Substitutions in a minibinder against an outer membrane beta-barrel protein

The surface covered by the starting binder is largely hydrophobic: a face of β-strands, together with part of the helical stretch at the target's N-terminus. The target is an outer membrane protein beta-barrel domain-containing protein, and the binder is a helical design of 65 residues. All structures and outcomes here are computed, so every change in binding is a prediction and none is a measurement.

Target sequence: MKKLSTLMLLIFASLFVNAQKKGTDWVKVGLHAGIPLADTKDTSSVALGVDAKYQFLDLKSFGLGLATGYTHYFKKNDAENIGLLPVAALLRYYPTRRFFLGADVGVGVAFLKEDTKAGFYYRPEIGYHDNKWNIFLFYQGAAVKENNIGAAGVGVNYNILRPVK

Starting binder: SIYFHIKIHYSIYMDTAKELIETIKEYKKAKGDGKKADKLKEKIYFLATINLIEFLIYLKLLYQA

Predicted structure:
Amino acid sequence: MKKLSTLMLLIFASLFVNAQKKGTDWVKVGLHAGIPLADTKDTSSVALGVDAKYQFLDLKSFGLGLATGYTHYFKKNDAENIGLLPVAALLRYYPTRRFFLGADVGVGVAFLKEDTKAGFYYRPEIGYHDNKWNIFLFYQGAAVKENNIGAAGVGVNYNILRPVK
Amino acid sequence: SIYFHIKIHYSIYMDTAKELIETIKEYKKAKGDGKKADKLKEKIYFLATINLIEFLIYLKLLYQA
């Protein structure tokens, strides 16, 4: 874990240096809200979270990058809160100027009451995009051990950096 | 220099690919030993994610070169 955490830090540092090169990349931040589903539908009431995305490779109608953030699954009754922190590759397809199809695929770190587990993370998205805003529907899941931590909902991201021209 | 960055990211990509293969072999041997298999599966997901991201960074840097 320590060695893998160090690699993640180095990846972020390298991406940040590349983002400071003017005018080639998107940096997106935002919020999302969803209804817990799958194995969390009976133990969590609502899922709320934040997004941070860095899209650094644009190939005509495709965008590639990195996605991270945090989703908090608020407990129901005597169940437990769950935190989910993804580190994922961002894949996007732009069928038109205003619409995107996307998916984040990677690893999700689940913070449970007295334990931390990691699993396969995925988050398909479909929505609207322009120079400033992304507004989207999503489903997210994290296959952690024997459970699927899931939610479906809506999100909004703001492009705090965008390509010049 | 951009060539130094290209070399670093390709090296990490290659190293994580090798470690991923080794970890998958260990996982197959440990199937049925619950705790050991679970830890190896987590490591596989981390390595696969790093491997993919480093490949994407490598491609971006090659495009810029």

At the outset, the binder's second helix supplies the contacts. Its Glu42, Tyr45 and Thr49 lie over the target's Gly106, Val107 and the strand from Lys117 to Phe120. Its Phe46 and Ile50 reach the N-terminal stretch, while Leu52, Ile53, Leu56 and Ile57 continue the nonpolar stripe toward the target's Phe56. At the far end, binder Lys60 forms a salt bridge with target Asp25. Each candidate is made from the running best and compared with it, and substitutions always refer to the binder.

1. Q: What does S11I do in the first helix? A: The prediction is essentially unchanged, and the starting design remains the running best. Neither serine nor isoleucine keeps a steady contact with the target here, so the added hydrophobic bulk apparently has nothing to bury itself against.

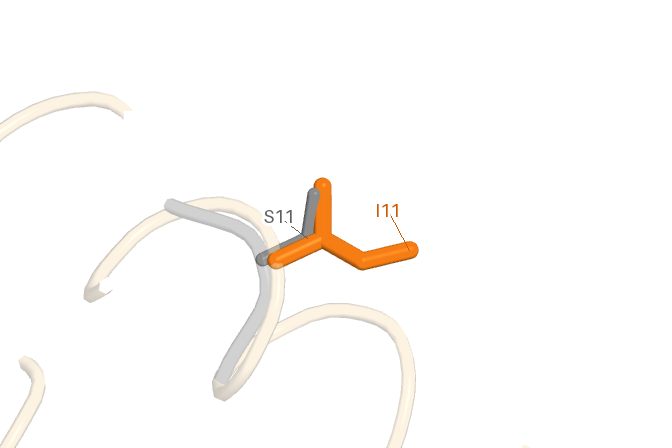
S11I, with no target residue near enough to draw; close-ups show the old side chain in gray, the new one in orange and target residues in blue. The close-ups each come from a single predicted structure, whose polar contacts are dashed; the description keeps to bonds found in a majority of the models.

2. Q: How does E42D/E54H fare in the second helix? A: It underperforms in silico, and the candidate cannot be placed reliably on the target. Binder Glu42 rests against target Lys117 and Ala118 and hydrogen-bonds to the Ala118 backbone, whereas binder Glu54 only grazes target Ile11. Aspartate keeps the charge but is one carbon shorter and may not reach that backbone, although the histidine could also be responsible.

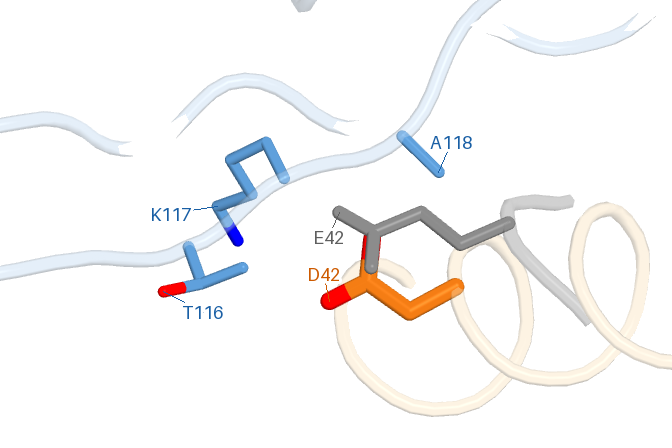
E42D beside the target's Thr116, Lys117 and Ala118.

3. Q: What follows from E42Q/L52W? A: The pair is predicted to impair binding, again leaving the docking uncertain. Glutamine keeps the length of binder Glu42 but removes its negative charge next to target Lys117. Tryptophan puts a large ring system where binder Leu52 meets target Ala89. Lost attraction and crowding are both plausible, and this candidate cannot separate them.

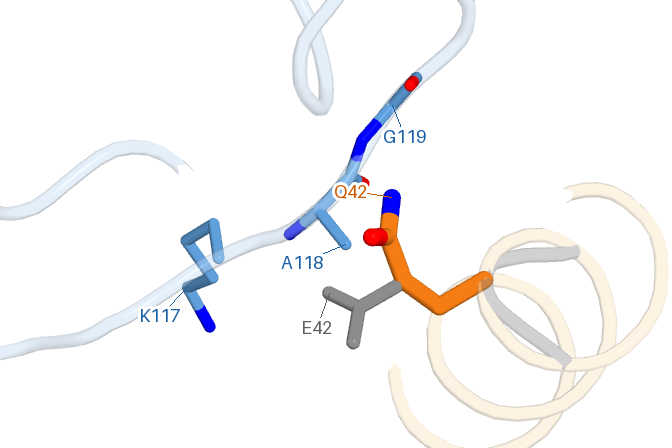
E42Q, laid onto the earlier design's pose, with the target's Lys117, Ala118 and Gly119.

4. Q: What happens with Q64A, near the binder's C-terminus? A: It comes out about level in the prediction and is not carried forward. Neither Gln64 nor the alanine holds a persistent contact with the target, so shortening the side chain seems to cost little in this design.

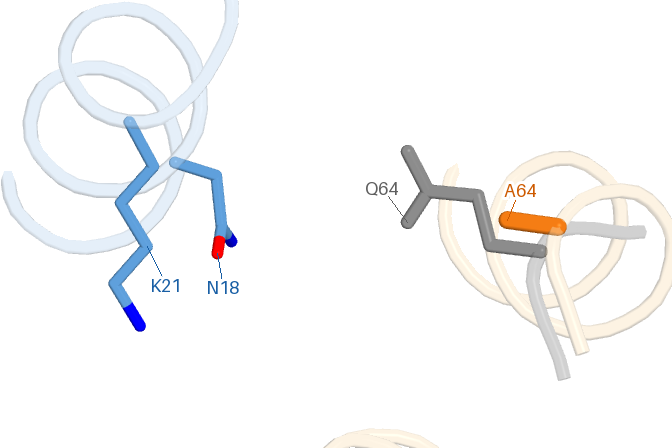
Q64A with the target's Asn18 and Lys21.

5. Q: And I53Y, in the middle of the second helix? A: The modelled interface deteriorates, and no dependable binding arrangement emerges. Binder Ile53 sits against target Leu66, one aliphatic group on another. Tyrosine brings a longer, rigid ring and a hydroxyl that needs a partner, which probably suits this nonpolar spot less well.

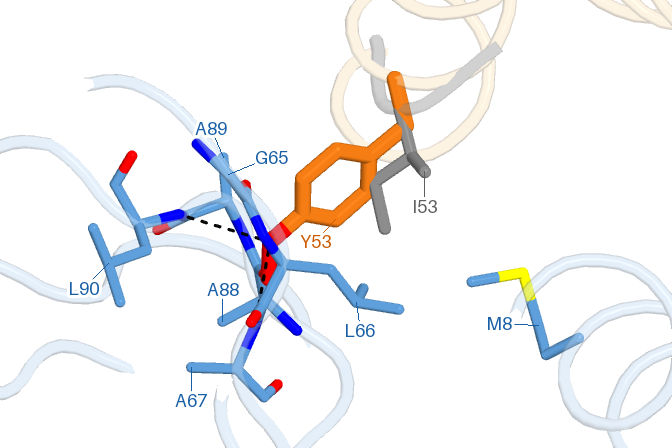
I53Y among target residues including Met8, Leu66, Ala88 and Ala89.

6. Q: What is the effect of F46L? A: This substitution is predicted to destabilize the complex, whose geometry becomes uncertain. Binder Phe46 spans the target's Met1, Leu4 and Met8 on one side and Val107, Val109 and Ala118 on the other. Leucine is also hydrophobic, but it may be too small to bridge the two surfaces as they lie in this pose.

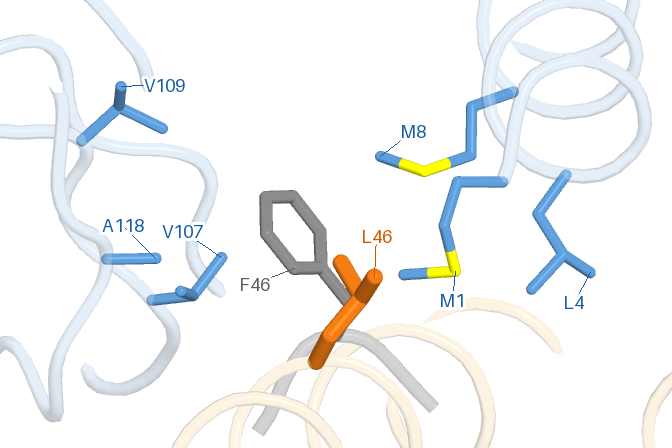
F46L with the target's Met1, Leu4, Met8, Val107, Val109 and Ala118.

7. Q: Where does L56M leave the design? A: Predicted binding stays about the same, and the running best stands. Methionine keeps the leucine's contacts with target Phe56 and Leu64 and also reaches Gly65 and Ala89, while binder Phe46 picks up target Ser5. The site seems to accept either nonpolar chain, and extra contacts do not necessarily bring a gain.

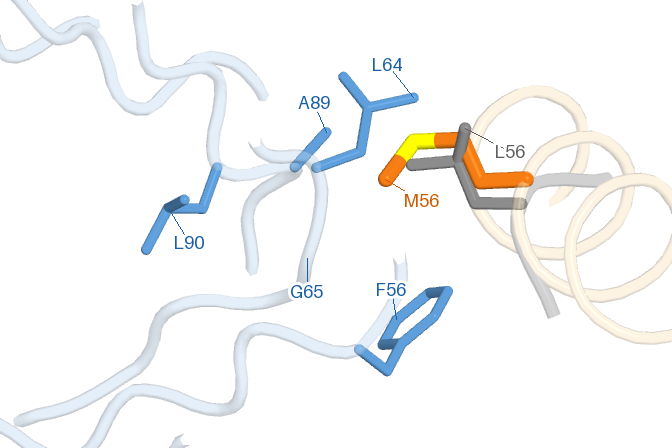
L56M near the target's Phe56, Leu64, Gly65, Ala89 and Leu90.

8. Q: How does I53N/L59D compare? A: It comes out behind in the prediction, without a trustworthy placement. Asparagine puts a polar amide where binder Ile53 meets target Leu66, and aspartate adds a charge where binder Leu59 brushes target Leu57. Either could be costly to bury. Both the tyrosine and asparagine results fit a preference for aliphatic character at position 53, though only tyrosine is tested alone.

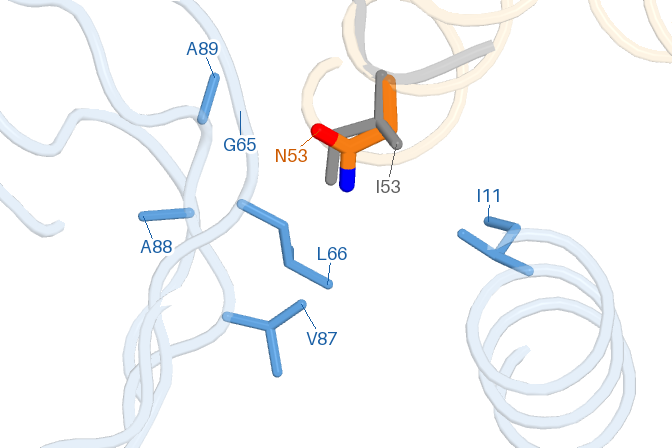
I53N, laid onto the earlier design's pose, with target residues including Ile11, Leu66, Val87 and Ala89.

9. Q: What comes of H5L, back in the first helix? A: The modelled interface improves, and this candidate becomes the running best. His5 has no lasting contact, but the leucine settles against target Ser14, and binder His9 now meets target Leu10, Ile11 and Ser14. Meanwhile binder Phe46 lets go of target Met1, Leu4 and Met8. Leucine favors helices and buries readily, so it may help the binder's first helix pair with the target's N-terminal helix.

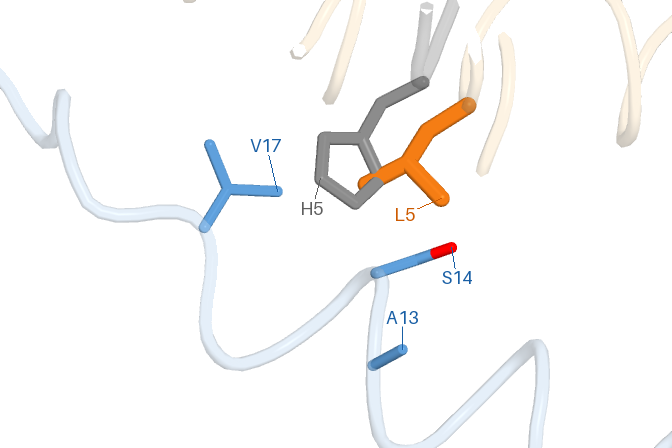
H5L with the target's Ala13, Ser14 and Val17.

10. Q: With Leu5 in place, what does H9N/A17F do? A: It outperforms the running best in silico by a wide margin and replaces it. Asn9 keeps only target Leu10, giving up the histidine's contacts with Ile11 and Ser14, including a hydrogen bond to the serine. Position 17 has no steady target contact as alanine or phenylalanine. The pose shifts: binder Leu5 moves from target Ser14 to Ala13, binder Ile12 meets target Leu10, and binder Thr16 hydrogen-bonds to target Lys3. Binder Phe46 leaves target Val107 and Ala118 and now lies on Lys3 and Leu4. The gain may come from this rearrangement, but neither substitution can be credited alone.

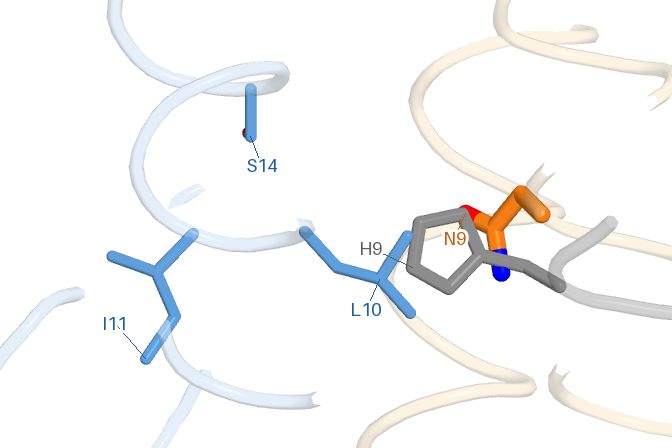
H9N with the target's Leu10, Ile11 and Ser14.

11. Q: What about A37P/F46I, made on H5L/H9N/A17F? A: The modelled interface is about as good as before, and the pair is not kept. Position 37 stays clear of the target. Ile46 trades target Lys3 and Leu4 for Val107, binder Thr49 gains target Val87 and Val107, and binder Ile50 takes over from Leu47 at target Lys3. Binder Ile53 loses target Ala89. These exchanges may offset one another, and the contrast with F46L suggests that the need for a ring depends on the pose or on the shape of its replacement.

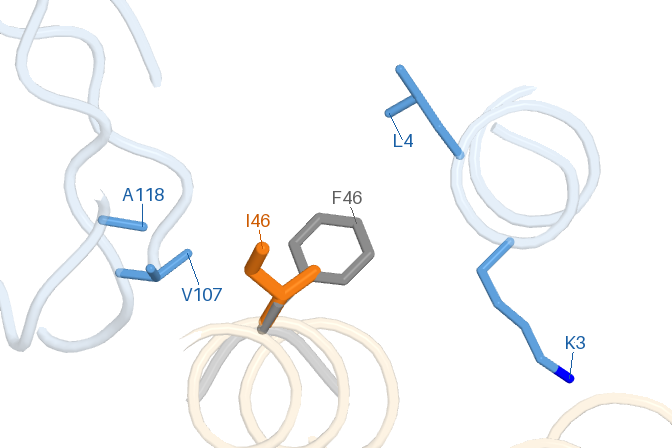
F46I with the target's Lys3, Leu4, Val107 and Ala118.

12. Q: What does T16E/E54N bring? A: The candidate falls far behind in the prediction, with no convincing fit to the target. Binder Thr16 both touches and hydrogen-bonds to target Lys3, and binder Glu54 lies against target Leu10. Glutamate might seem a natural partner for lysine, but its length could disturb the close approach that threonine allows. The shorter Asn54 might equally lose hold of Leu10.

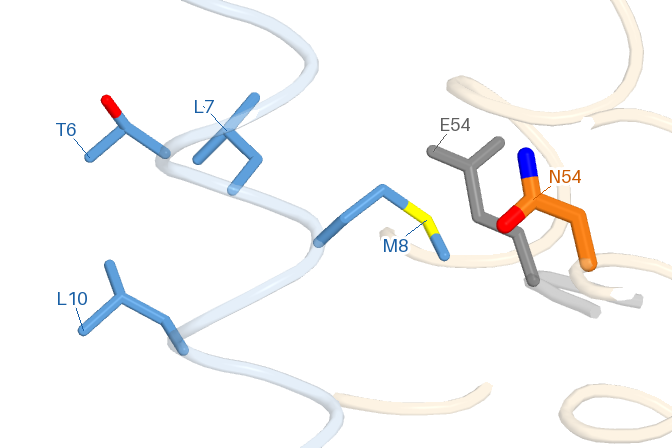
E54N with the target's Thr6, Leu7, Met8 and Leu10.

13. Q: How does K39Q turn out? A: It is predicted to impair binding severely. Binder Lys39 lies near target Lys117, so removing its positive charge should relieve some repulsion. Gln39 makes no steady contact, while binder Thr49 gains target Val107 and binder Phe46 loses target Lys3. These small changes do not explain so large a loss.

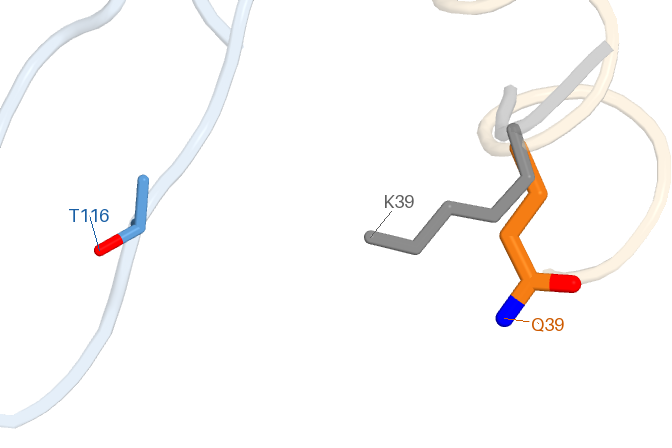
K39Q beside the target's Thr116.

14. Q: What is the outcome of E42D/I57V? A: The modelled interface deteriorates sharply, and the binder's position becomes unclear. Each side chain loses a carbon. Asp42 may fall short of the target's Ala118 backbone, and Val57 may underfill the space binder Ile57 occupies among target Leu10, Ile11 and Phe56. Every candidate that replaces Glu42 does worse, which is suggestive, but each carries a second substitution.

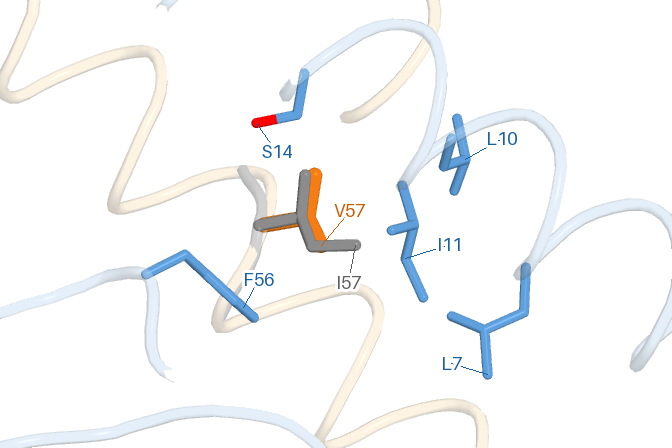
I57V with the target's Leu7, Leu10, Ile11, Ser14 and Phe56.

15. Q: What happens under I2Q/L61V, which touches both helices? A: The pair underperforms badly in silico. Binder Ile2 and Leu61 both rest on target Val17, and neither the polar glutamine nor the shorter valine maintains that contact. Binder Leu5 and Asn9 also lose target Ala13 and Leu10, and Glu42 loses its hydrogen bond to the Ala118 backbone. New contacts from binder Thr49 to target Val107 and binder Gln64 to target Thr24 do not compensate. Uncovering Val17 may loosen the wider interface, though each substitution's share is unknown.

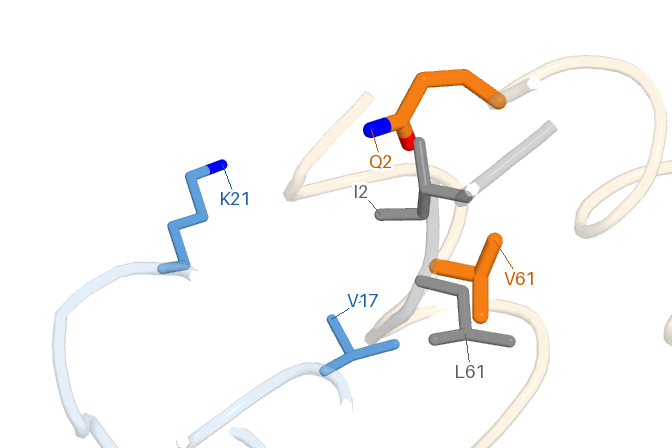
I2Q/L61V with the target's Val17 and Lys21.

16. Q: What does L52G do? A: It is predicted to destabilize the complex greatly, and no well-defined pose is found. Glycine removes the side chain that covers target Ala89 and also tends to weaken a helix. Together with the tryptophan-containing candidate, this suggests that position 52 suits a medium-sized, helix-friendly hydrophobic residue.

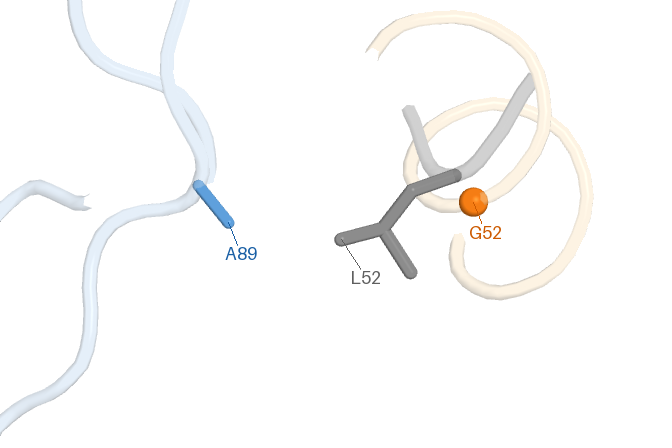
L52G beside the target's Ala89.

The best design overall is H5L/H9N/A17F, which comes out far ahead of the start in the prediction and has a confidently modelled interface.

Final binder: SIYFLIKINYSIYMDTFKELIETIKEYKKAKGDGKKADKLKEKIYFLATINLIEFLIYLKLLYQA

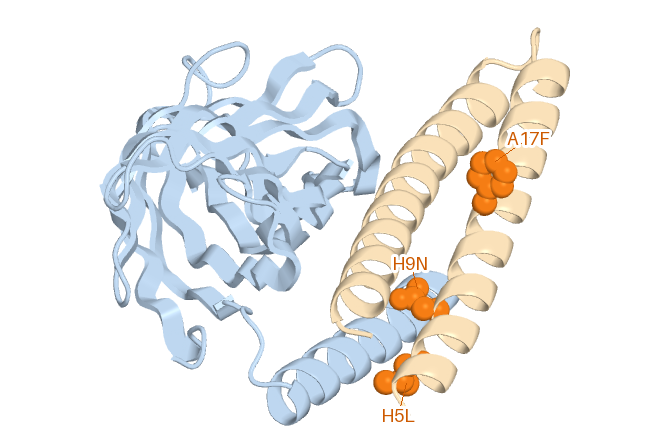
The final complex, with the target in pale blue, the binder in pale orange and the side chains that differ from the start as orange spheres.

What, then, does this target want? The predictions favor a binder that covers both the strand face and the N-terminal helix. On the strands, they favor aliphatic side chains at binder positions 52, 53, 56 and 57, against target Ala89, Leu66, Leu64 and Phe56, with leucine or methionine accepted at 56. Position 46 is hydrophobic in every design that holds up. Along the target's helix, they favor binder Leu5 near Ala13, Ile2 and Leu61 around Val17, and Asn9 and Phe17 taken as a pair.

Polar contacts frame this core: binder Glu42 at the target's Ala118 backbone, Asp15, Thr16 and Glu19 at target Lys3, and Lys60 at target Asp25. Of these, positions 42 and 16 are varied only in pairs, and the others, like the aromatic Tyr45 on the strands, are untested. The predictions also favor keeping binder Lys39, despite its like-charged neighbor. They disfavor glycine at 52, tyrosine at 53 and, less certainly, shorter or more polar replacements in the hydrophobic core.